Reading a minibinder's interface with PemK, one mutant at a time

A tryptophan on a strand of PemK, a growth inhibitor from Candidatus Kaiserbacteria, was the landmark of this site. Around it lay a second tryptophan, several aliphatic side chains and an arginine-bearing helix. A 72-residue minibinder faced this surface with its second and third helices.

Target sequence: MTDRRGDVVATLFPFADGVSAKKRPALICAGPWRVTSTIEVCWVVMITTTILKGWPGDLKVPDPTTAGLPVPSIIRTLKLACIDTRNITRTIGTLDKATLAAVQRNIQKRLRG

Starting binder: MKVRKKLKRIERRLKRRIREGKDVRQSRLHLAITRFLIRIAKEEEESGSLDEEKKEEIAIMINYIAQFADQN

Predicted structure:
């Protein structure tokens, strides 16, 4: 099993309305896991451009070039989604381990409430 | 609370959501994931082979599904 945590990917990312999805850069924070013979999933968090005022838990991408990102970007840890790996269109880069660990801590804070 | 007990509770909630027609496609997906995690938890109890990184991944997965399953 190949660990994909820390990969920055281009993927269809679902929005909270449950009907729309857009191709966006996203960070794999868990998976892939093959849960049945036909289902393989990852958990991803949304990456978007840097904004002067952000959301709680936003983290800067420290090296956008290595992450495969053309502009300064942030990881929006409040936008966590479970996706089918077939929705991943390509791997565009990687994130350093220290920033990945910070992302995971912020996700756990959100999930524990 | 033991991980398997939490997962069995989540499994029951997801089955209920499916019976009630609530978000059926997503509930079936999360049910499949929950059943997979029950198998992983049983294997971990028997062998103790998961490293800390895998345990962290599994914690994210469980907590994500728990929040989904607890929606009205």
């Amino acid at each position: 099993m190949t660990d994909r945590r820390g990969d920055v990917v281009a993927t269809l990312f679902p929005f909270a309305d449950g009907v729309s999805a857009k191709k966006r850069p996203a960070l794999i924070c868990a998976g892939p896991w093959r849960v049945t013979s036909t289902i393989e999933v990852c958990w991803v968090v949304m990456i978007t451009t840097t904004i002067l005022k952000g959301w709680p838990g936003d983290l800067k991408v420290p090296d956008p070039t290595t992450a495969g990102l053309p502009v300064p970007s942030i990881i929006r840890t409040l936008k966590l989604a479970c996706i089918d790996t077939r929705n991943i269109t390509r791997t565009i880069g990687t994130l350093d381990k220290a920033t990945l660990a910070a992302v995971q801590r912020n996700i756990q804070k959100r999930l524990r409430g | 609370m033991k991980v398997r007990k939490k997962l069995k509770r989540i499994e029951r909630r997801l089955k209920r959501r499916i019976r009630e027609g609530k978000d059926v496609r997503q509930s079936r997906l999360h049910l499949a994931i929950t059943r997979f995690l029950i198998r992983i938890a049983k294997e971990e109890e028997e062998s103790g082979s998961l490293d800390e990184e895998k345990k962290e991944e599994i914690a994210i997965m469980i907590n994500y599904i728990a929040q989904f399953a607890d929606q009205n």

All structures were computed, and every change in binding reflects a model's prediction, not a measurement. Each mutant of the binder was compared with the parent sequence, the best design up to that point.

The first mutant was M61E+Y64N. Binder M61 had rested on target W33 and W43, while Y64 had touched target W43, L80, A81 and C82, hydrogen-bonding to the C82 backbone. Predicted binding fell sharply, and no reliable complex emerged. Polar replacements probably suited this hydrophobic patch poorly.

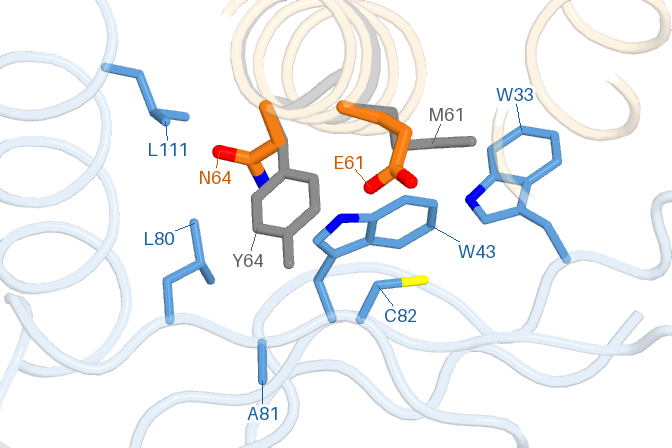
M61E+Y64N laid onto the earlier pose near target W33, W43 and C82, with old side chains gray, new ones orange and target residues blue. Only one of the repeated predictions is pictured each time, with dashes for its possible hydrogen bonds; a bond that most other predictions lack is treated as absent in the text.

In F36V+K54R+A59K, the phenylalanine had touched target W33 and V35, the lysine target M1 and W33, and the alanine had grazed target Q108. This mutant showed a loss in predicted affinity. V36 kept only V35, R54 only W33, and K59 found no stable partner. Valine may have been too short to reach the tryptophan.

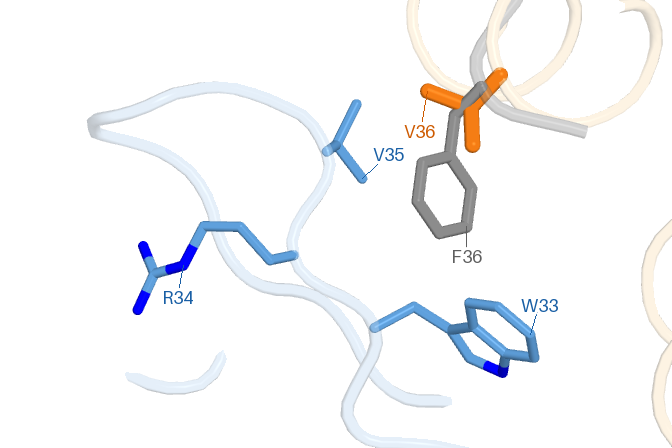
F36V beside target W33, R34 and V35.

Q67K+D70S replaced a glutamine that hydrogen-bonded to the backbone of target R110 and L111, and an aspartate without lasting contacts. Binding was predicted to strengthen, and this became the parent sequence. K67 lay against L111 without those bonds, S70 stayed free, and binder I60 picked up target Q104. These contacts did not clearly explain the gain.

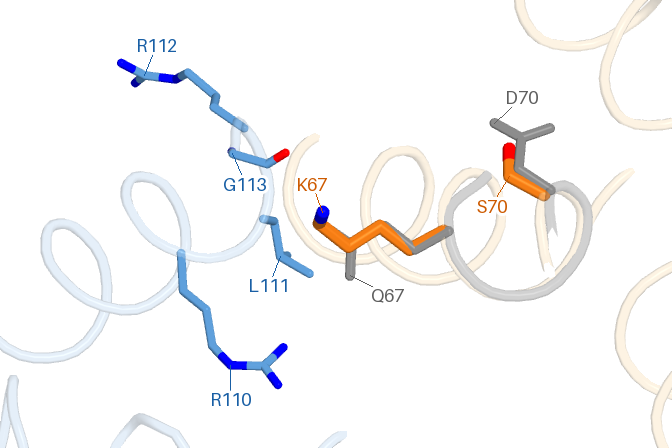
Q67K+D70S near target R110, L111 and R112.

E56L+I58Y altered a glutamate that brushed target Q104 and Q108 and an isoleucine seated on target W33. With both installed, the model expected a much inferior binder. L56 met Q108, but Y58 hardly reached W33, and binder I33 lost target W43. The bulky tyrosine may have shifted the binder.

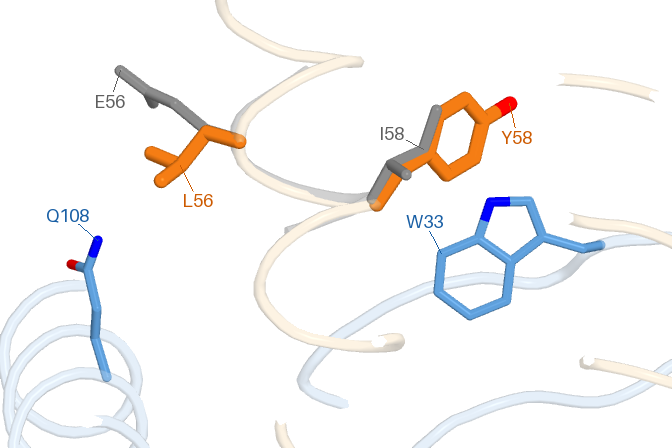
E56L+I58Y near target W33 and Q108, with the old binder laid onto the new pose.

In I60L+I65L, only the first isoleucine had engaged the target, at Q104, I107 and Q108. The mutant was a stronger predicted hit and became the parent sequence. L60 now touched target W43 and I107, the backbone of binder E56 hydrogen-bonded to target Q104, and L65 stayed off the interface. Leucine's different branching plausibly fitted better between the target's strand and helix.

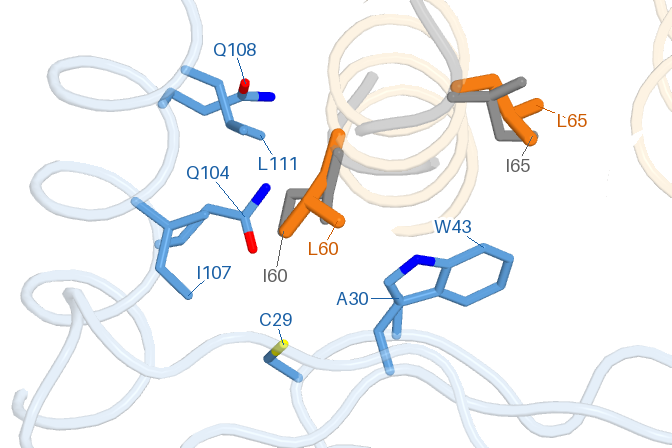
I60L+I65L with target W43, Q104 and I107.

R39S+E56H removed an arginine that skimmed target V35 and a glutamate that by then formed a salt bridge with target R5. Afterwards, the binder was predicted to bind far more loosely. S39 made no lasting contact, H56 only grazed target Q108, and the second helix changed partners. Losing the charge pair probably contributed.

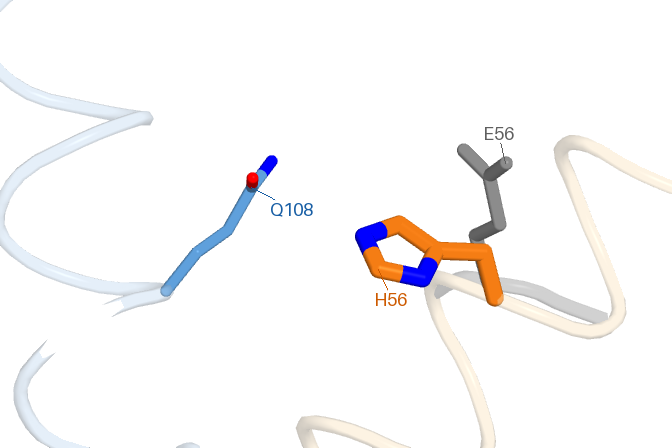
E56H near target Q108, with the old binder laid onto the new pose.

Consider E53T+N63Y+Y64L. Binder E53 had paired with target R5, N63 had hydrogen-bonded to target Q108, and Y64 had covered target W43, L80 and C82. Modelled binding worsened greatly. T53 lost R5, Y63 touched only target L111, and L64 lost C82. None of the replacements preserved its predecessor's polar bond, a plausible cost.

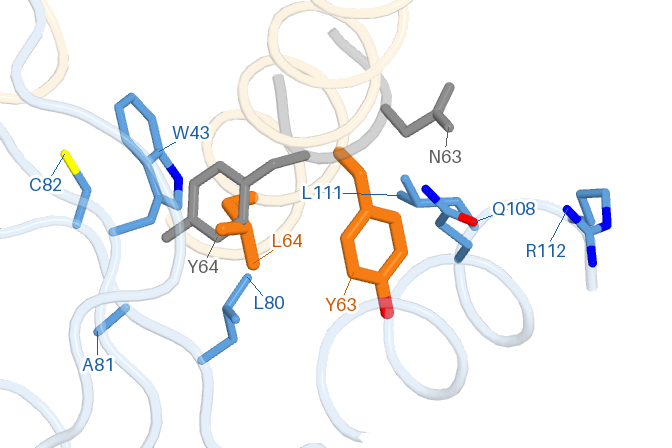
N63Y+Y64L near target W43, C82 and Q108.

E53M+I58Y again changed binder partners of target R5 and W33. The result was a large loss in computed affinity. M53 had no lasting partner and Y58 scarcely met W33. As in the earlier I58Y mutant, contacts with target I39 and W43 were lost, reinforcing the suspicion that tyrosine was too large here.

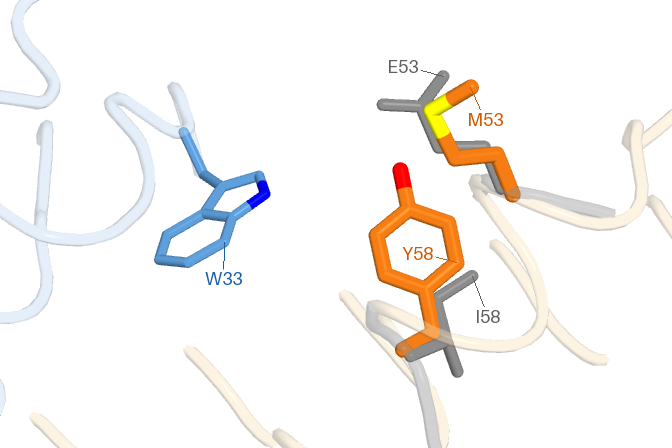
E53M+I58Y near target W33, with the old binder laid onto the new pose.

In A32R+E56D+E57S, the alanine had grazed target V35 and T36, and E56 had paired with target R5. Binder E57 had touched target R5 and A30 and hydrogen-bonded to target W33 and the G31 backbone. Binding was expected to weaken greatly. R32 only skimmed the surface, D56 lost the salt bridge, and S57 merely touched W33. The shorter side chains probably could not span the gap.

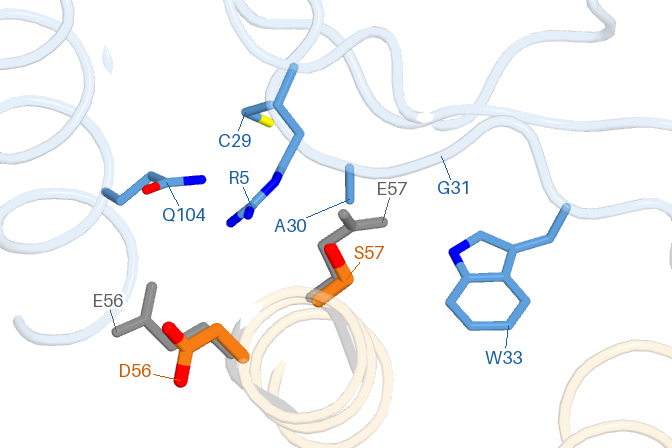
E56D+E57S near target R5, G31 and W33.

L60P+Y64T replaced the leucine on target W43 and I107 and the tyrosine on target W43, L80 and C82. The predicted binder was far inferior, and the model could not place it reliably. Proline probably disrupted the helix, while threonine offered much less surface than a ring.

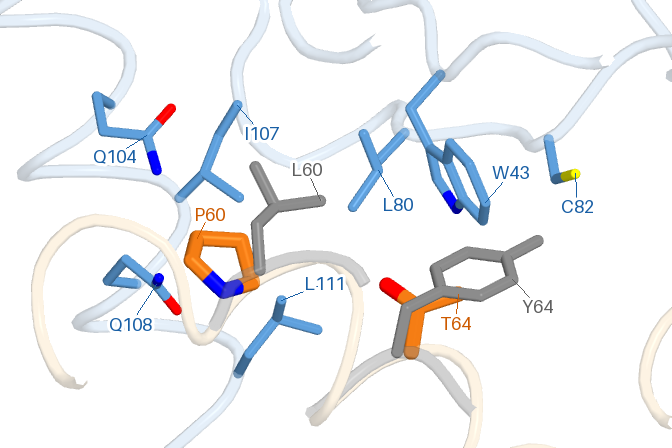
L60P+Y64T laid onto the earlier pose near target W43, L80 and I107.

L29W+Y64L changed that tyrosine again, along with a leucine resting on target I39. This was a much weaker predicted hit. W29 spread across target F15, I39, V41 and C82 to D84, but L64 lacked the C82 hydrogen bond and binder I33 left target W43. Extra contact apparently could not offset a disturbed centre.

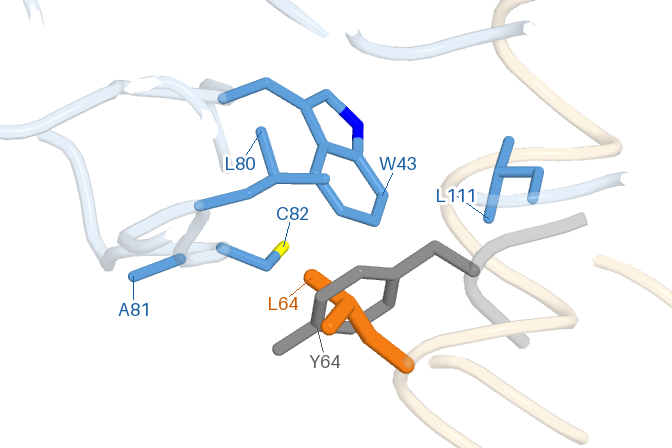
Y64L beside target W43, L80 and C82.

L29E+A32M+E56D altered binder residues facing target I39, V35 and R5, respectively. The mutant likely bound more loosely, by the model's estimate. M32 settled on target V35, T36 and I39, but E29 only brushed target F15 and D56 again missed R5. The lost hydrophobic contact and salt bridge may have outweighed methionine's contribution.

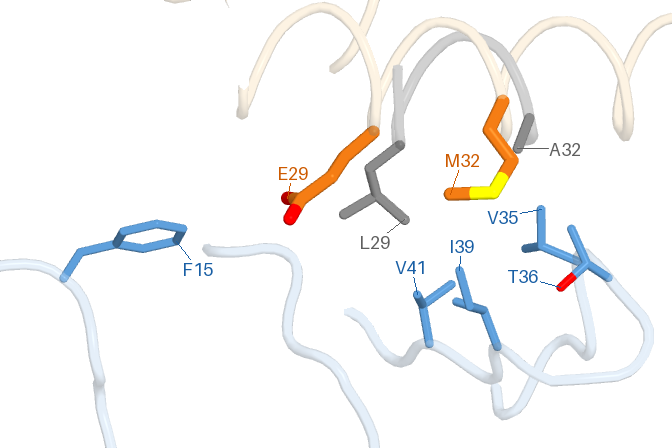
L29E+A32M near target F15, V35 and I39.

Consider M1S+H30F+N63D. The methionine and histidine had lacked stable contacts, while the asparagine had touched target L111 and hydrogen-bonded to target Q108. Predicted binding improved, making this the parent sequence. S1 remained free, F30 reached target C82 as binder Y64 left it, and D63 formed a salt bridge with target R112. Either the new ring or the charge pair could have helped.

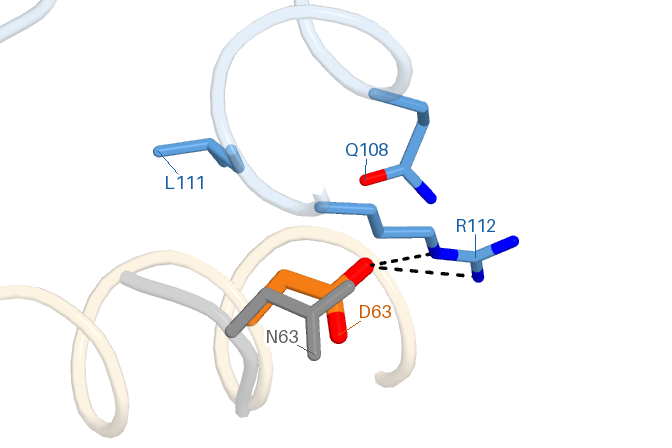
N63D with target Q108, L111 and R112.

L29F+Y64I replaced the leucine on target I39 and the tyrosine on target W43 and L80. Computed affinity dropped steeply. I64 kept both partners and F29 reached target F15, V41 and C82 to D84, yet binder I33 lost W43 and E56 lost target R5. As with L29W+Y64L, the changes seemed to displace useful contacts elsewhere.

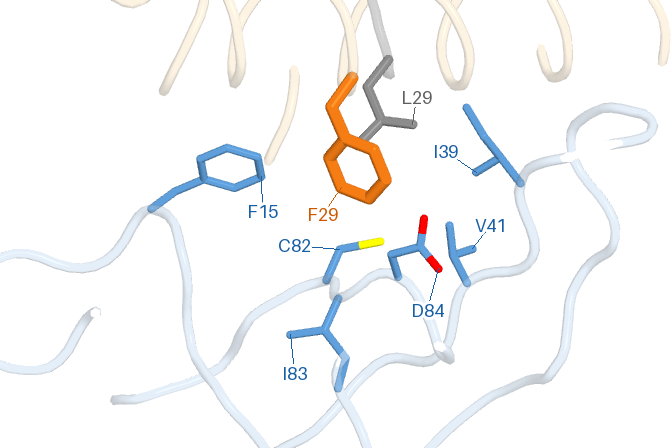
L29F among target F15, V41 and I83.

R25E+I58V changed an arginine away from the interface and the isoleucine on target W33. Binding was predicted to persist about unchanged, and the parent sequence was retained. E25 stayed free and V58 still touched W33, so a smaller aliphatic residue apparently sufficed.

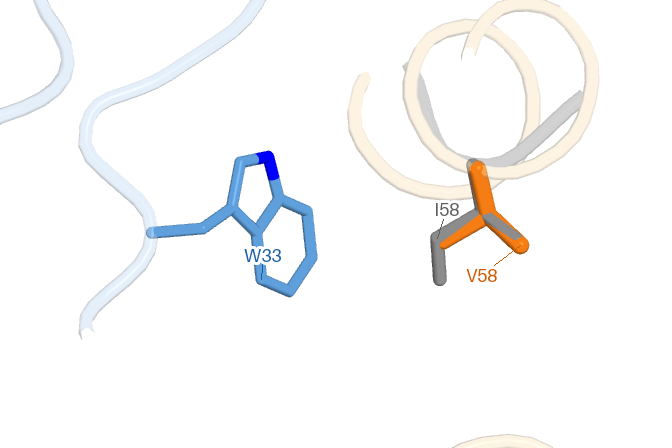
I58V against target W33.

F36Y+E57R+L60V altered the ring lying along target W33 to V35, the glutamate bonded to target G31 and W33, and the leucine on target W43 and I107. The model expected a far inferior binder and found no dependable arrangement. Placing arginine near target R5 was a plausible problem, though the mutations could not be separated.

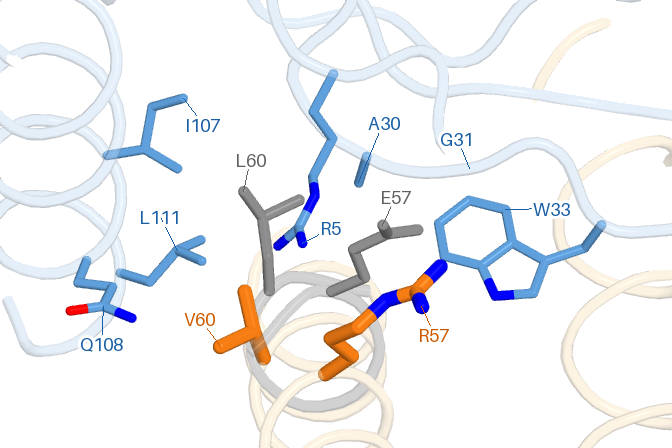
E57R+L60V near target R5, W33 and I107.

F36L+E53D changed the same ring and a glutamate near the like-charged target D3. The predicted hit was comparable to the parent sequence, which stayed. L36 only skimmed target W33 to V35, but the D53 backbone hydrogen-bonded to target R5, binder I40 reached W33, and binder E57 took over the R5 salt bridge from E56. Gains and losses seemed to balance.

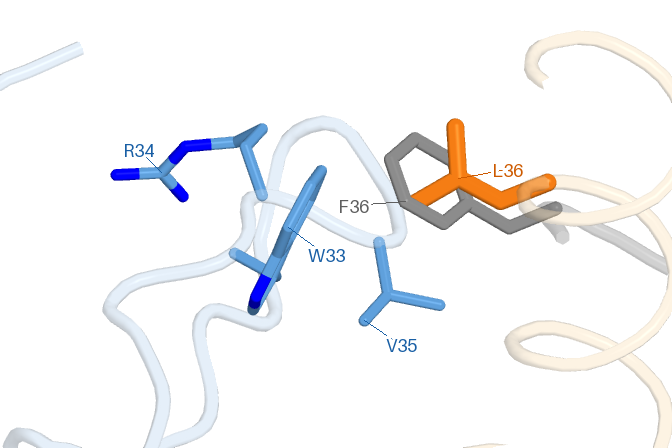
F36L beside target W33, R34 and V35.

In E53L+I58L+Y64D, the old residues had been near target D3, on target W33, and on target W43 and L80, respectively. Predicted binding became far looser, with no trustworthy complex. Burying aspartate in the hydrophobic patch was the likeliest cause.

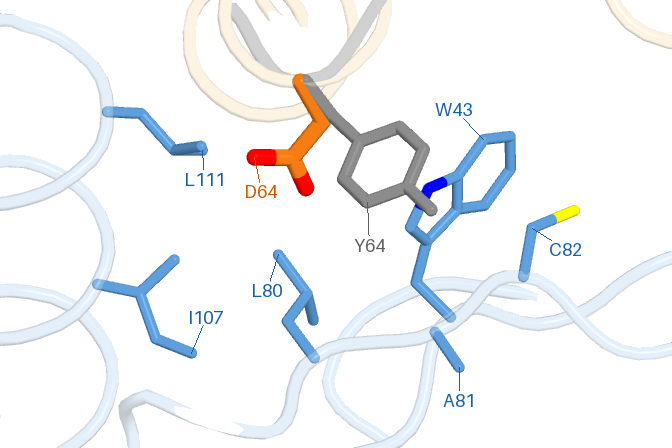
Y64D laid onto the earlier pose near target W43 and L80.

Consider F30M+M61T+Y64W, whose original residues had touched target C82, W33 with W43, and W43 with L80, respectively. Modelled binding worsened greatly. M30 and T61 kept their partners, but W64 exchanged W43 for target L111, and binder E56 lost target R5. The larger ring may not have fitted where tyrosine had.

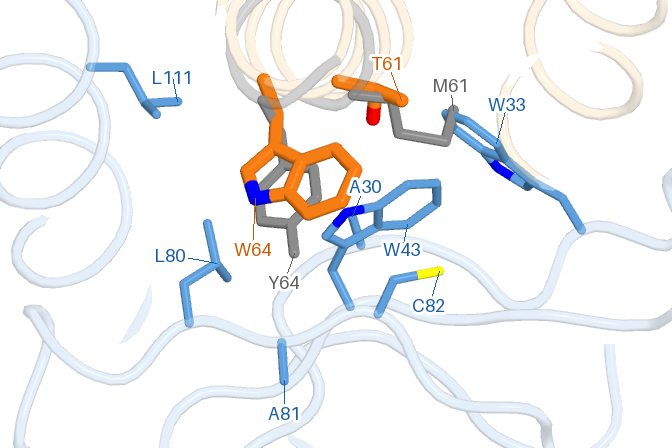
M61T+Y64W near target W33, W43 and L111.

The best design overall carried M1S+H30F+I60L+N63D+I65L+Q67K+D70S. It was predicted to bind far better than the starting binder, with a confidently modelled interface.

Final binder: SKVRKKLKRIERRLKRRIREGKDVRQSRLFLAITRFLIRIAKEEEESGSLDEEKKEEIALMIDYLAKFASQN

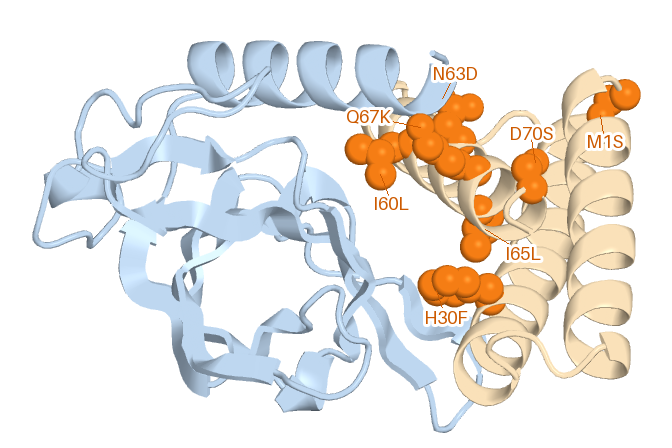
The final complex, with the target pale blue, the binder pale orange and side chains that differ from the start as orange spheres.

The predictions favored hydrophobic cover for target W33 and W43, supplied by binder I33, F36, I58, L60, M61 and Y64, with L29 and F30 reaching target I39 and C82. Binder position 60 suited leucine, position 58 tolerated valine, and position 36 tolerated leucine. Every mutant lacking Y64 was predicted to be much worse, although each carried other mutations too.

Around that centre, the predictions favored glutamates at binder positions 56 and 57, long enough to reach target R5, G31 and W33. The improved designs also brought in aspartate at 63, facing target R112, and lysine at 67, against target L111, though neither was tested alone. The choices to avoid appeared to be charged or small polar residues in the hydrophobic centre, tyrosine at 58, proline at 60, and shortening or reversing the acids near target R5 at 56 and 57.